Substitutions in a minibinder designed against YhbY

The target is the ribosome assembly RNA-binding protein YhbY.

Target sequence: MSLSQAQKKAFRSIGHHLDPVVTVSENGLSEGVIAELNRALSDHELVKVKLALPERDDRTAMLEELVAASGGELVQKIGKVALLYRHNPKGNPKLSNIKRFEEHHGRR

Starting binder sequence: MSEEYKKALKEFEEKIKNASPEELKEAEEEVESAIEQEERKVAGWSKAIEKFKGEGEKGYFISRQEMEFNLREAKIFLEGLKKLYEEIKKKLQ

The predicted pose of the binder on its target:
Amino acid sequence: MSLSQAQKKAFRSIGHHLDPVVTVSENGLSEGVIAELNRALSDHELVKVKLALPERDDRTAMLEELVAASGGELVQKIGKVALLYRHNPKGNPKLSNIKRFEEHHGRR
Amino acid sequence: MSEEYKKALKEFEEKIKNASPEELKEAEEEVESAIEQEERKVAGWSKAIEKFKGEGEKGYFISRQEMEFNLREAKIFLEGLKKLYEEIKKKLQ
């Protein structure tokens, strides 16, 4: 089931403070890029990626391909950065950007 | 079907073979989550193929053949996950 608008709003708040963990360039969806993104999503669930492409249409197309390749969900796109989410119920909660935020600020 | 998908399905099958009801319920949730992710991959690759304008044109970074391969692999894995999900549900009855 896809994220609700309320979930996206909460994740955008958390994501605002994240540094990009993956930068994607015109080299696109190489095996290495996909592997790095999948590892980051598995560990952190919520990740920020940088789209190092000068043209807006190229960034849009690249993002569509990244979403397709990862099975993740787009939370937010602003300029050259995008916030992606993929739930991992077997992940380490100490690595998750969602679960670490909940632990630091209490259970709300 | 890729070796990684085959390994994942085999690991699930072994996990549920002698699983307790609690372990089966946990596996059910994990497989359901995996199904949702693969359904998104299938939808995403299907949409990308529909929008494909040609190799080397601006806005497309992998070939149509790669997209079609990715779609087929995702569909095969999805069907395997669905069979596993039904197997878990039967064991929970």
């Amino acid at each position: 089931m896809s994220l609700s608008q309320a979930q996206k709003k909460a994740f955008r708040s958390i994501g605002h403070h994240l540094d990009p963990v993956v930068t994607v360039s015109e080299n696109g969806l190489s095996e290495g890029v996909i592997a790095e993104l999948n590892r980051a999503l598995s560990d952190h669930e919520l990740v920020k990626v940088k789209l190092a492409l000068p043209e807006r249409d190229d960034r849009t197309a690249m993002l569509e391909e990244l979403v397709a390749a990862s099975g993740g969900e787009l939370v937010q796109k602003i300029g050259k950065v995008a916030l992606l989410y993929r739930h991992n119920p077997k992940g380490n909660p100490k690595l998750s950007n969602i679960k670490r935020f909940e632990e630091h600020h209490g259970r709300r | 079907m890729s070796e990684e998908y085959k390994k994942a399905l085999k690991e699930f099958e072994e996990k549920i073979k002698n699983a307790s009801p609690e372990e089966l319920k946990e596996a059910e949730e994990e497989v359901e989550s995996a199904i949702e992710q693969e359904e998104r991959k299938v939808a995403g690759w299907s949409k990308a193929i529909e929008k494909f304008k040609g190799e080397g044109e601006k806005g497309y970074f992998i070939s149509r053949q790669e997209m079609e391969f990715n779609l087929r692999e995702a569909k095969i894995f999805l069907e395997g996950l669905k069979k596993l999900y039904e197997e878990i549900k039967k064991k929970l009855q």

All structures and effects on binding described here are computed, and none is measured.

1. The binder substitutions Q37I and I76E are together predicted to bind far better, and both enter the working design. On helix 2, I37 gives up the glutamine's hydrogen bond to the backbone of target H87, but stays against target R86 and adds G71. Binder R40 gains a salt bridge to target E73, and binder M67 meets target E65. Position 76, on helix 3, has no lasting target contact in either form. A better fit around I37 is plausible, though neither substitution is tested alone.

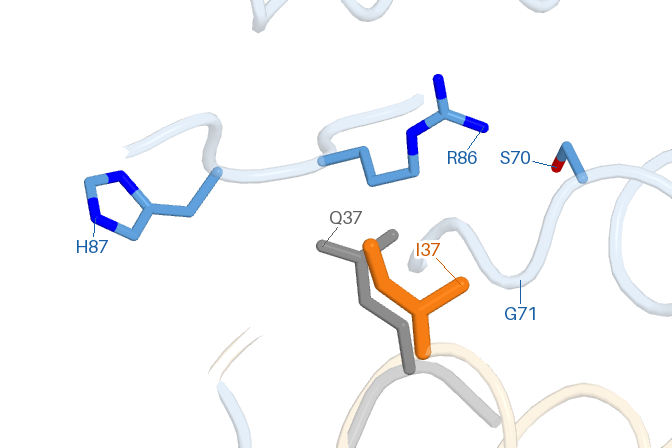
Q37I is shown with the old side chain in gray, the new one in orange, and target S70, G71, R86 and H87 in blue. Throughout, dashed lines are the polar contacts of just the one model drawn; a bond that most other predictions lack is treated as absent in the text.

2. E73Q, on the binder's helix 3, is computed to be strongly unfavorable and is dropped. The glutamate has no stable partner on the target, yet the variant cannot be placed reliably. The contacts do not explain this.

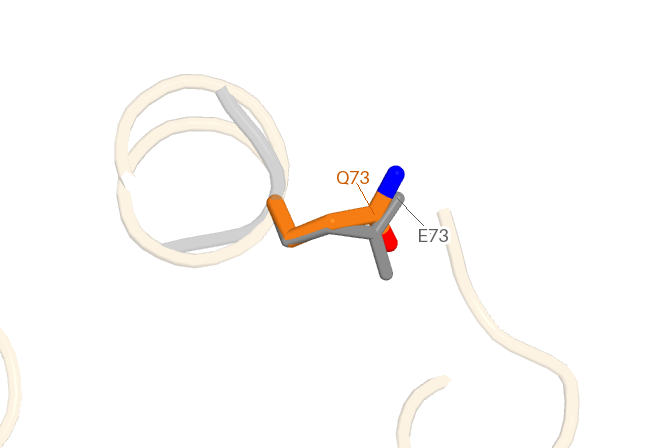
Binder E73Q is overlaid on the working design's pose, with no target residue near enough to draw.

3. W45F, on binder helix 2, is strongly disfavored by the calculation, so W45 stays. The tryptophan covers target A68 and A69, whereas the variant has no dependable binding arrangement. In this background, the smaller ring may offer too little nonpolar surface.

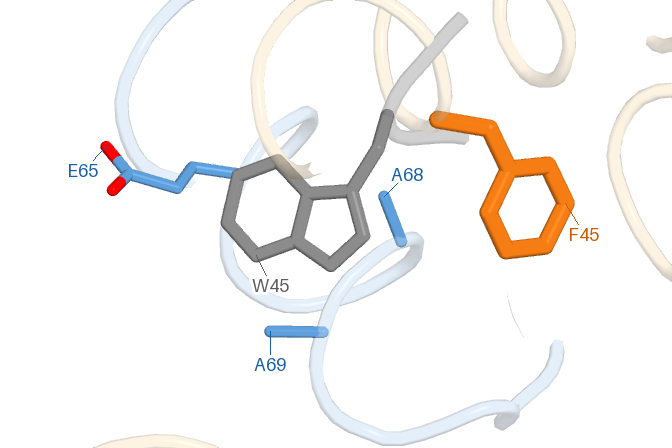
W45F appears beside target E65, A68 and A69.

4. With I62F in the binder's loop, predicted binding is improved, and the substitution is kept. Isoleucine rests on target L29, while phenylalanine reaches target I34, E65 and A69 and makes a backbone hydrogen bond to E65. Neighboring binder residues Y60 and F61 also gain contacts, although I37 leaves target G71. The broad ring probably fills this partly nonpolar patch better and helps seat the loop.

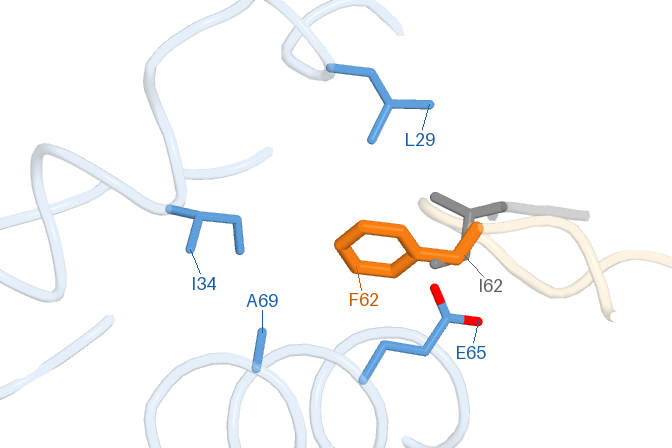
I62F is shown among target L29, I34, E65 and A69.

5. The pair A48L and Y60F is predicted to be helpful and joins the working design. On helix 2, leucine reaches target E64 and E65, presumably along their nonpolar stems, where alanine makes no regular contact. In the loop, F60 retains the tyrosine's contacts with target L53, M62 and E65 and adds E26 and D58. Binder E30 and I37 also settle against target P89 and G71, respectively. Either substitution could account for the gain.

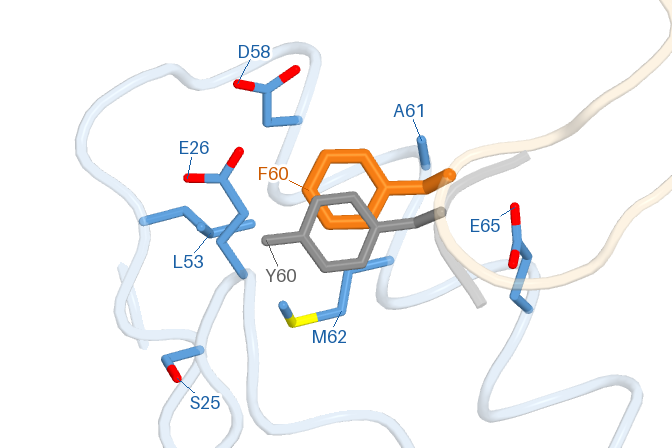
Y60F is drawn with target residues including E26, L53, D58, M62 and E65.

6. L78A, on binder helix 3, leaves predicted binding essentially unchanged and is not adopted. Neither side chain engages the target consistently, and a new contact between binder F61 and target V33 brings no evident benefit.

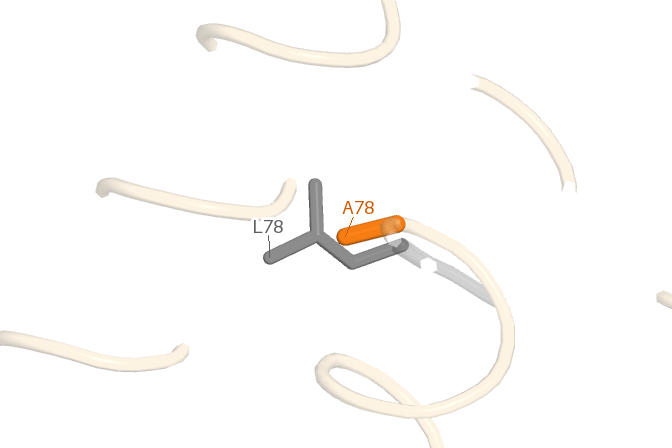
L78A is shown with no target residue within drawing distance.

7. Combining E29F on helix 2 with G59N in the loop is computed to be about neutral, and the working design stands. Binder F29 keeps target P89 and adds H87, while position 59 only grazes the target before and after. Binder F60 loses target E26, L53 and D58 as the loop forms other contacts, so gains and losses may cancel.

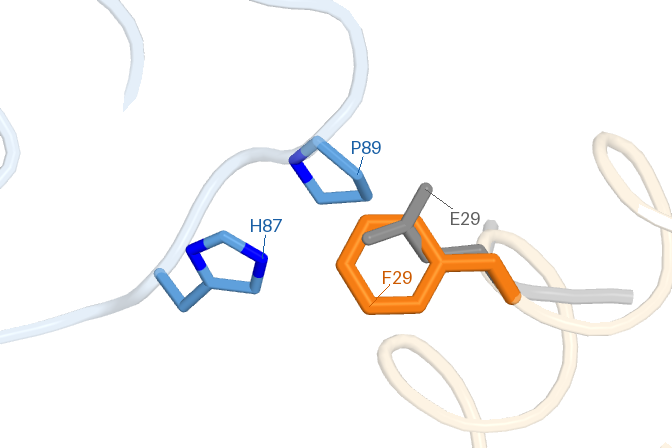
E29F appears next to target H87 and P89.

8. F12K with K51M is predicted to bind worse, and neither is kept. On helix 2, methionine cannot reproduce the salt bridge from K51 to target E64, although binder K47 forms one instead. On helix 1, K12 loses the phenylalanine's faint contact with target K90 and brings a like charge toward it. Either change may be responsible.

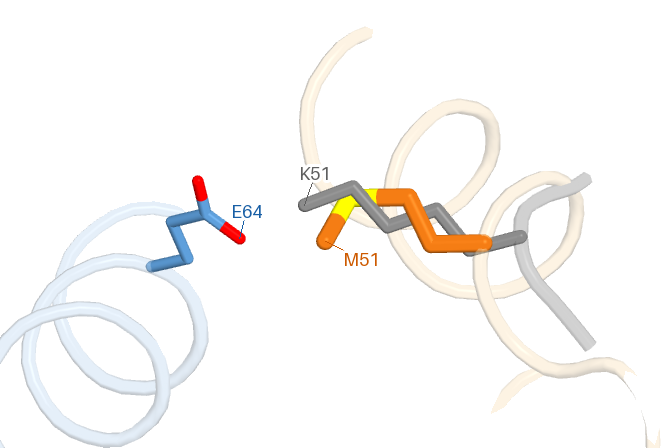
K51M is shown with target E64.

9. Together, G44M, F60K and F62N are computed to be highly unfavorable and are discarded. The binder takes a different pose, in which M44 on helix 2 lies against target I34, L37, N38, A69 and S70, where glycine merely brushes A68. K60 hardly reaches target D58, and N62 trades the ring's packing for contact with target L29 and hydrogen bonds to L29 and E65. Polar side chains probably suit this patch poorly, but the added bulk at 44 could also displace the binder.

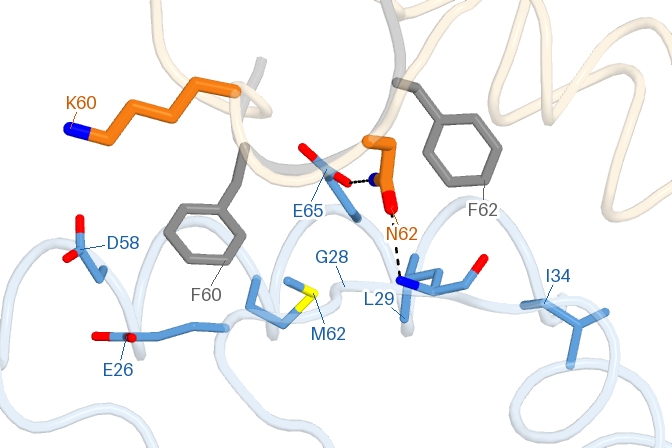
F60K and F62N are drawn with target residues including L29, I34, D58, M62 and E65.

10. Under S33D and L48A, predicted binding is reduced, so the pair is set aside. On helix 2, position 33 shifts from target P89 to H87, and alanine at 48 loses target E64 and E65. This agrees with step 5 in suggesting that the leucine is useful, though neither step isolates it.

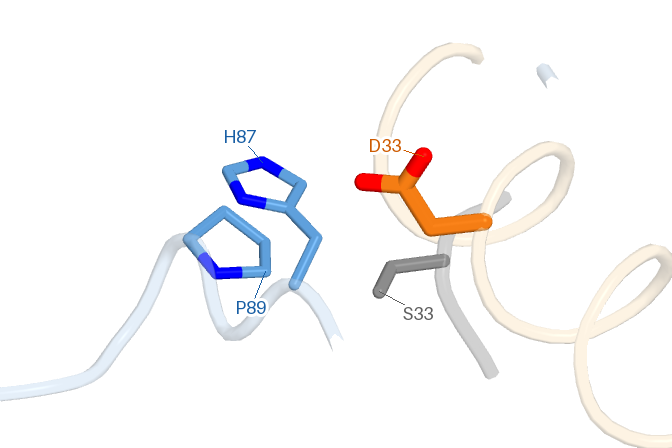
S33D is shown near target H87 and P89.

11. The helix 2 substitutions E29A and R40T are disfavored by the calculation and are not carried forward. Threonine still touches target G71, but lacks the arginine's hydrogen bond to that backbone and its salt bridge to target E73. Binder A29 keeps only a trace of the contact with target P89. Losing the arginine's reach and charge is a likely cause, although the two effects are not separated.

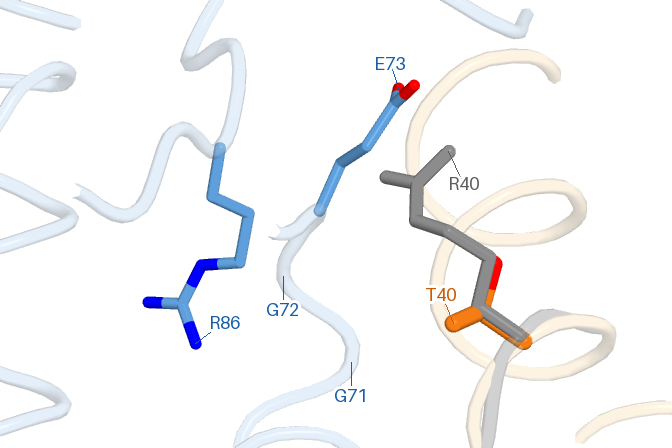
R40T appears with target G71, G72, E73 and R86.

12. P21K, on binder helix 2, is predicted to be harmless but offers no gain, and P21 remains. Neither residue holds a contact with the target, which fits a position outside the interface.

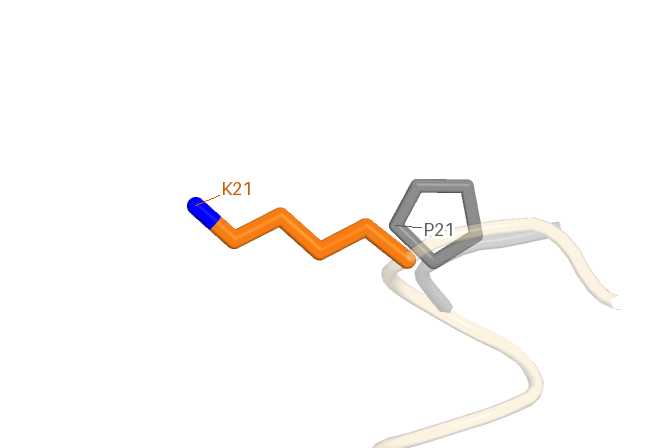
P21K is pictured without target residues, as none lies close enough.

13. After F61R in the loop, predicted binding is about the same, and the working design keeps F61. Arginine preserves the contact with target L29 and the backbone hydrogen bond to target E65, while exchanging packing against M62 and E65 for E31. The position may be tolerant because a backbone bond needs no particular side chain, and a long, positive one suits the acidic surroundings.

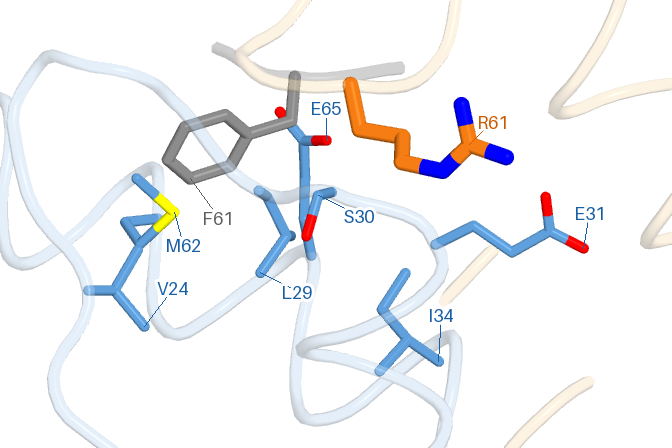
F61R is shown among target residues including L29, E31, M62 and E65.

14. F12Q combined with K41L is predicted to be very harmful and is rejected. Beforehand, K41 on helix 2 lies against target S70 and G71, and binder F12 skims target K90. Afterward, no trustworthy pose emerges. Leucine may suit that polar site poorly, or the binder may need a large nonpolar residue at 12.

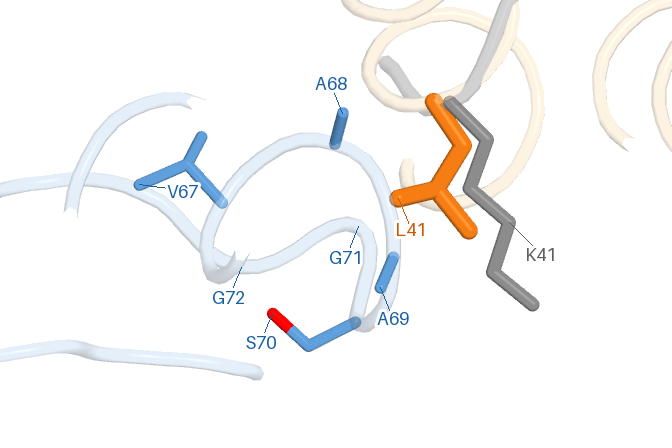
K41L is superimposed on the working design's pose, beside target residues V67 through G72.

15. The variant carrying K51Y and F62E is predicted to bind much worse and is not retained. Y51 loses the salt bridge to target E64. E62 keeps the backbone hydrogen bond but none of the ring's packing against target I34, E65 and A69, and the pose shifts, loosening several helix 2 contacts. Removing a positive charge and adding a negative one probably both work against binding near these target glutamates.

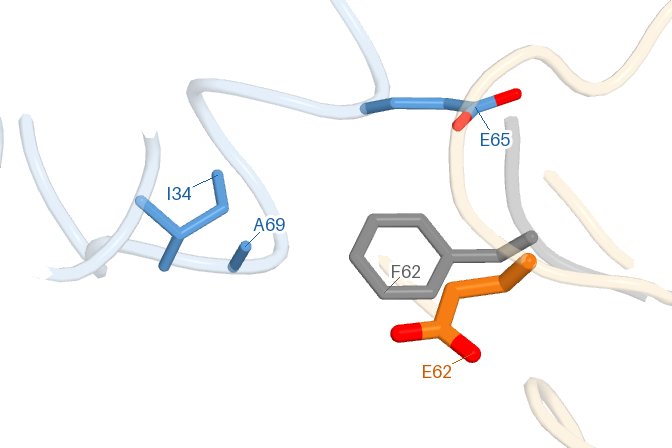
F62E is drawn with target I34, E65 and A69.

16. F12W, W45F and E73Q are jointly favored by the calculation, and all are kept. Their own contacts hardly change: W12 grazes target K90, F45 covers target A68 and A69, and binder Q73 has no regular partner. In the loop, F61 takes over target L53 and D58 from F60 and adds A61. W45F and E73Q are each strongly disfavored alone in steps 3 and 2, so their effects evidently depend on context. W12, or the substitutions kept in steps 4 and 5, may make the difference, but the contacts do not settle this.

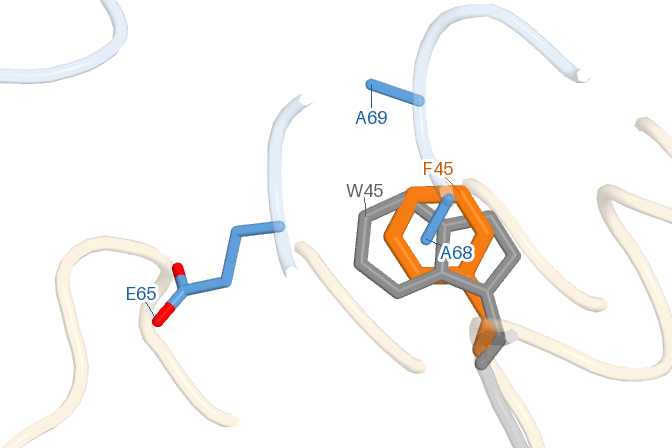
W45F is shown against target E65, A68 and A69.

The design from step 16 is the best overall. It carries F12W, Q37I, W45F, A48L, Y60F, I62F, E73Q and I76E, has a confidently modelled interface, and is predicted to bind far better than the start.

Final binder sequence: MSEEYKKALKEWEEKIKNASPEELKEAEEEVESAIEIEERKVAGFSKLIEKFKGEGEKGFFFSRQEMEFNLRQAKEFLEGLKKLYEEIKKKLQ

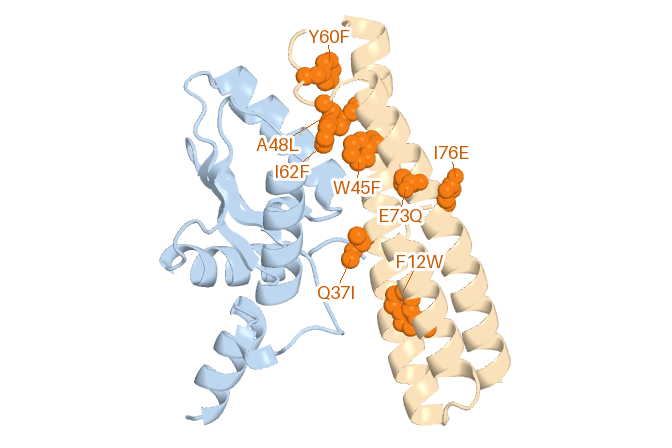
The final complex is shown with the target in pale blue, the binder in pale orange, and side chains that differ from the start as orange spheres.

The predictions favor a binder that meets YhbY with helix 2 and the following loop. In the loop, they favor an aromatic ring at 62, against target L29, E65 and A69, and backbone hydrogen bonds from 61 and 62 to target E65. Binder F61 covers the patch around target L53 and M62, although arginine is tolerated there in an earlier background. Along the helix, the preferred designs place nonpolar side chains at 37 (on target G71 and R86) and 48 (on target E64 and E65), with an aromatic at 45 (on target A68 and A69) whose suitable size depends on context. Long, positive side chains complete the interface: R40 pairs with target E73, K51 pairs with target E64, and K41 lies along target S70 and G71.

The calculations argue against polar replacements for the rings at 60 and 62, shortening 40 or 48, removing the charge at 41 or 51, adding bulk at 44, and making 12 polar. Each of these cautions rests on combined substitutions, so the share of any one position remains an inference.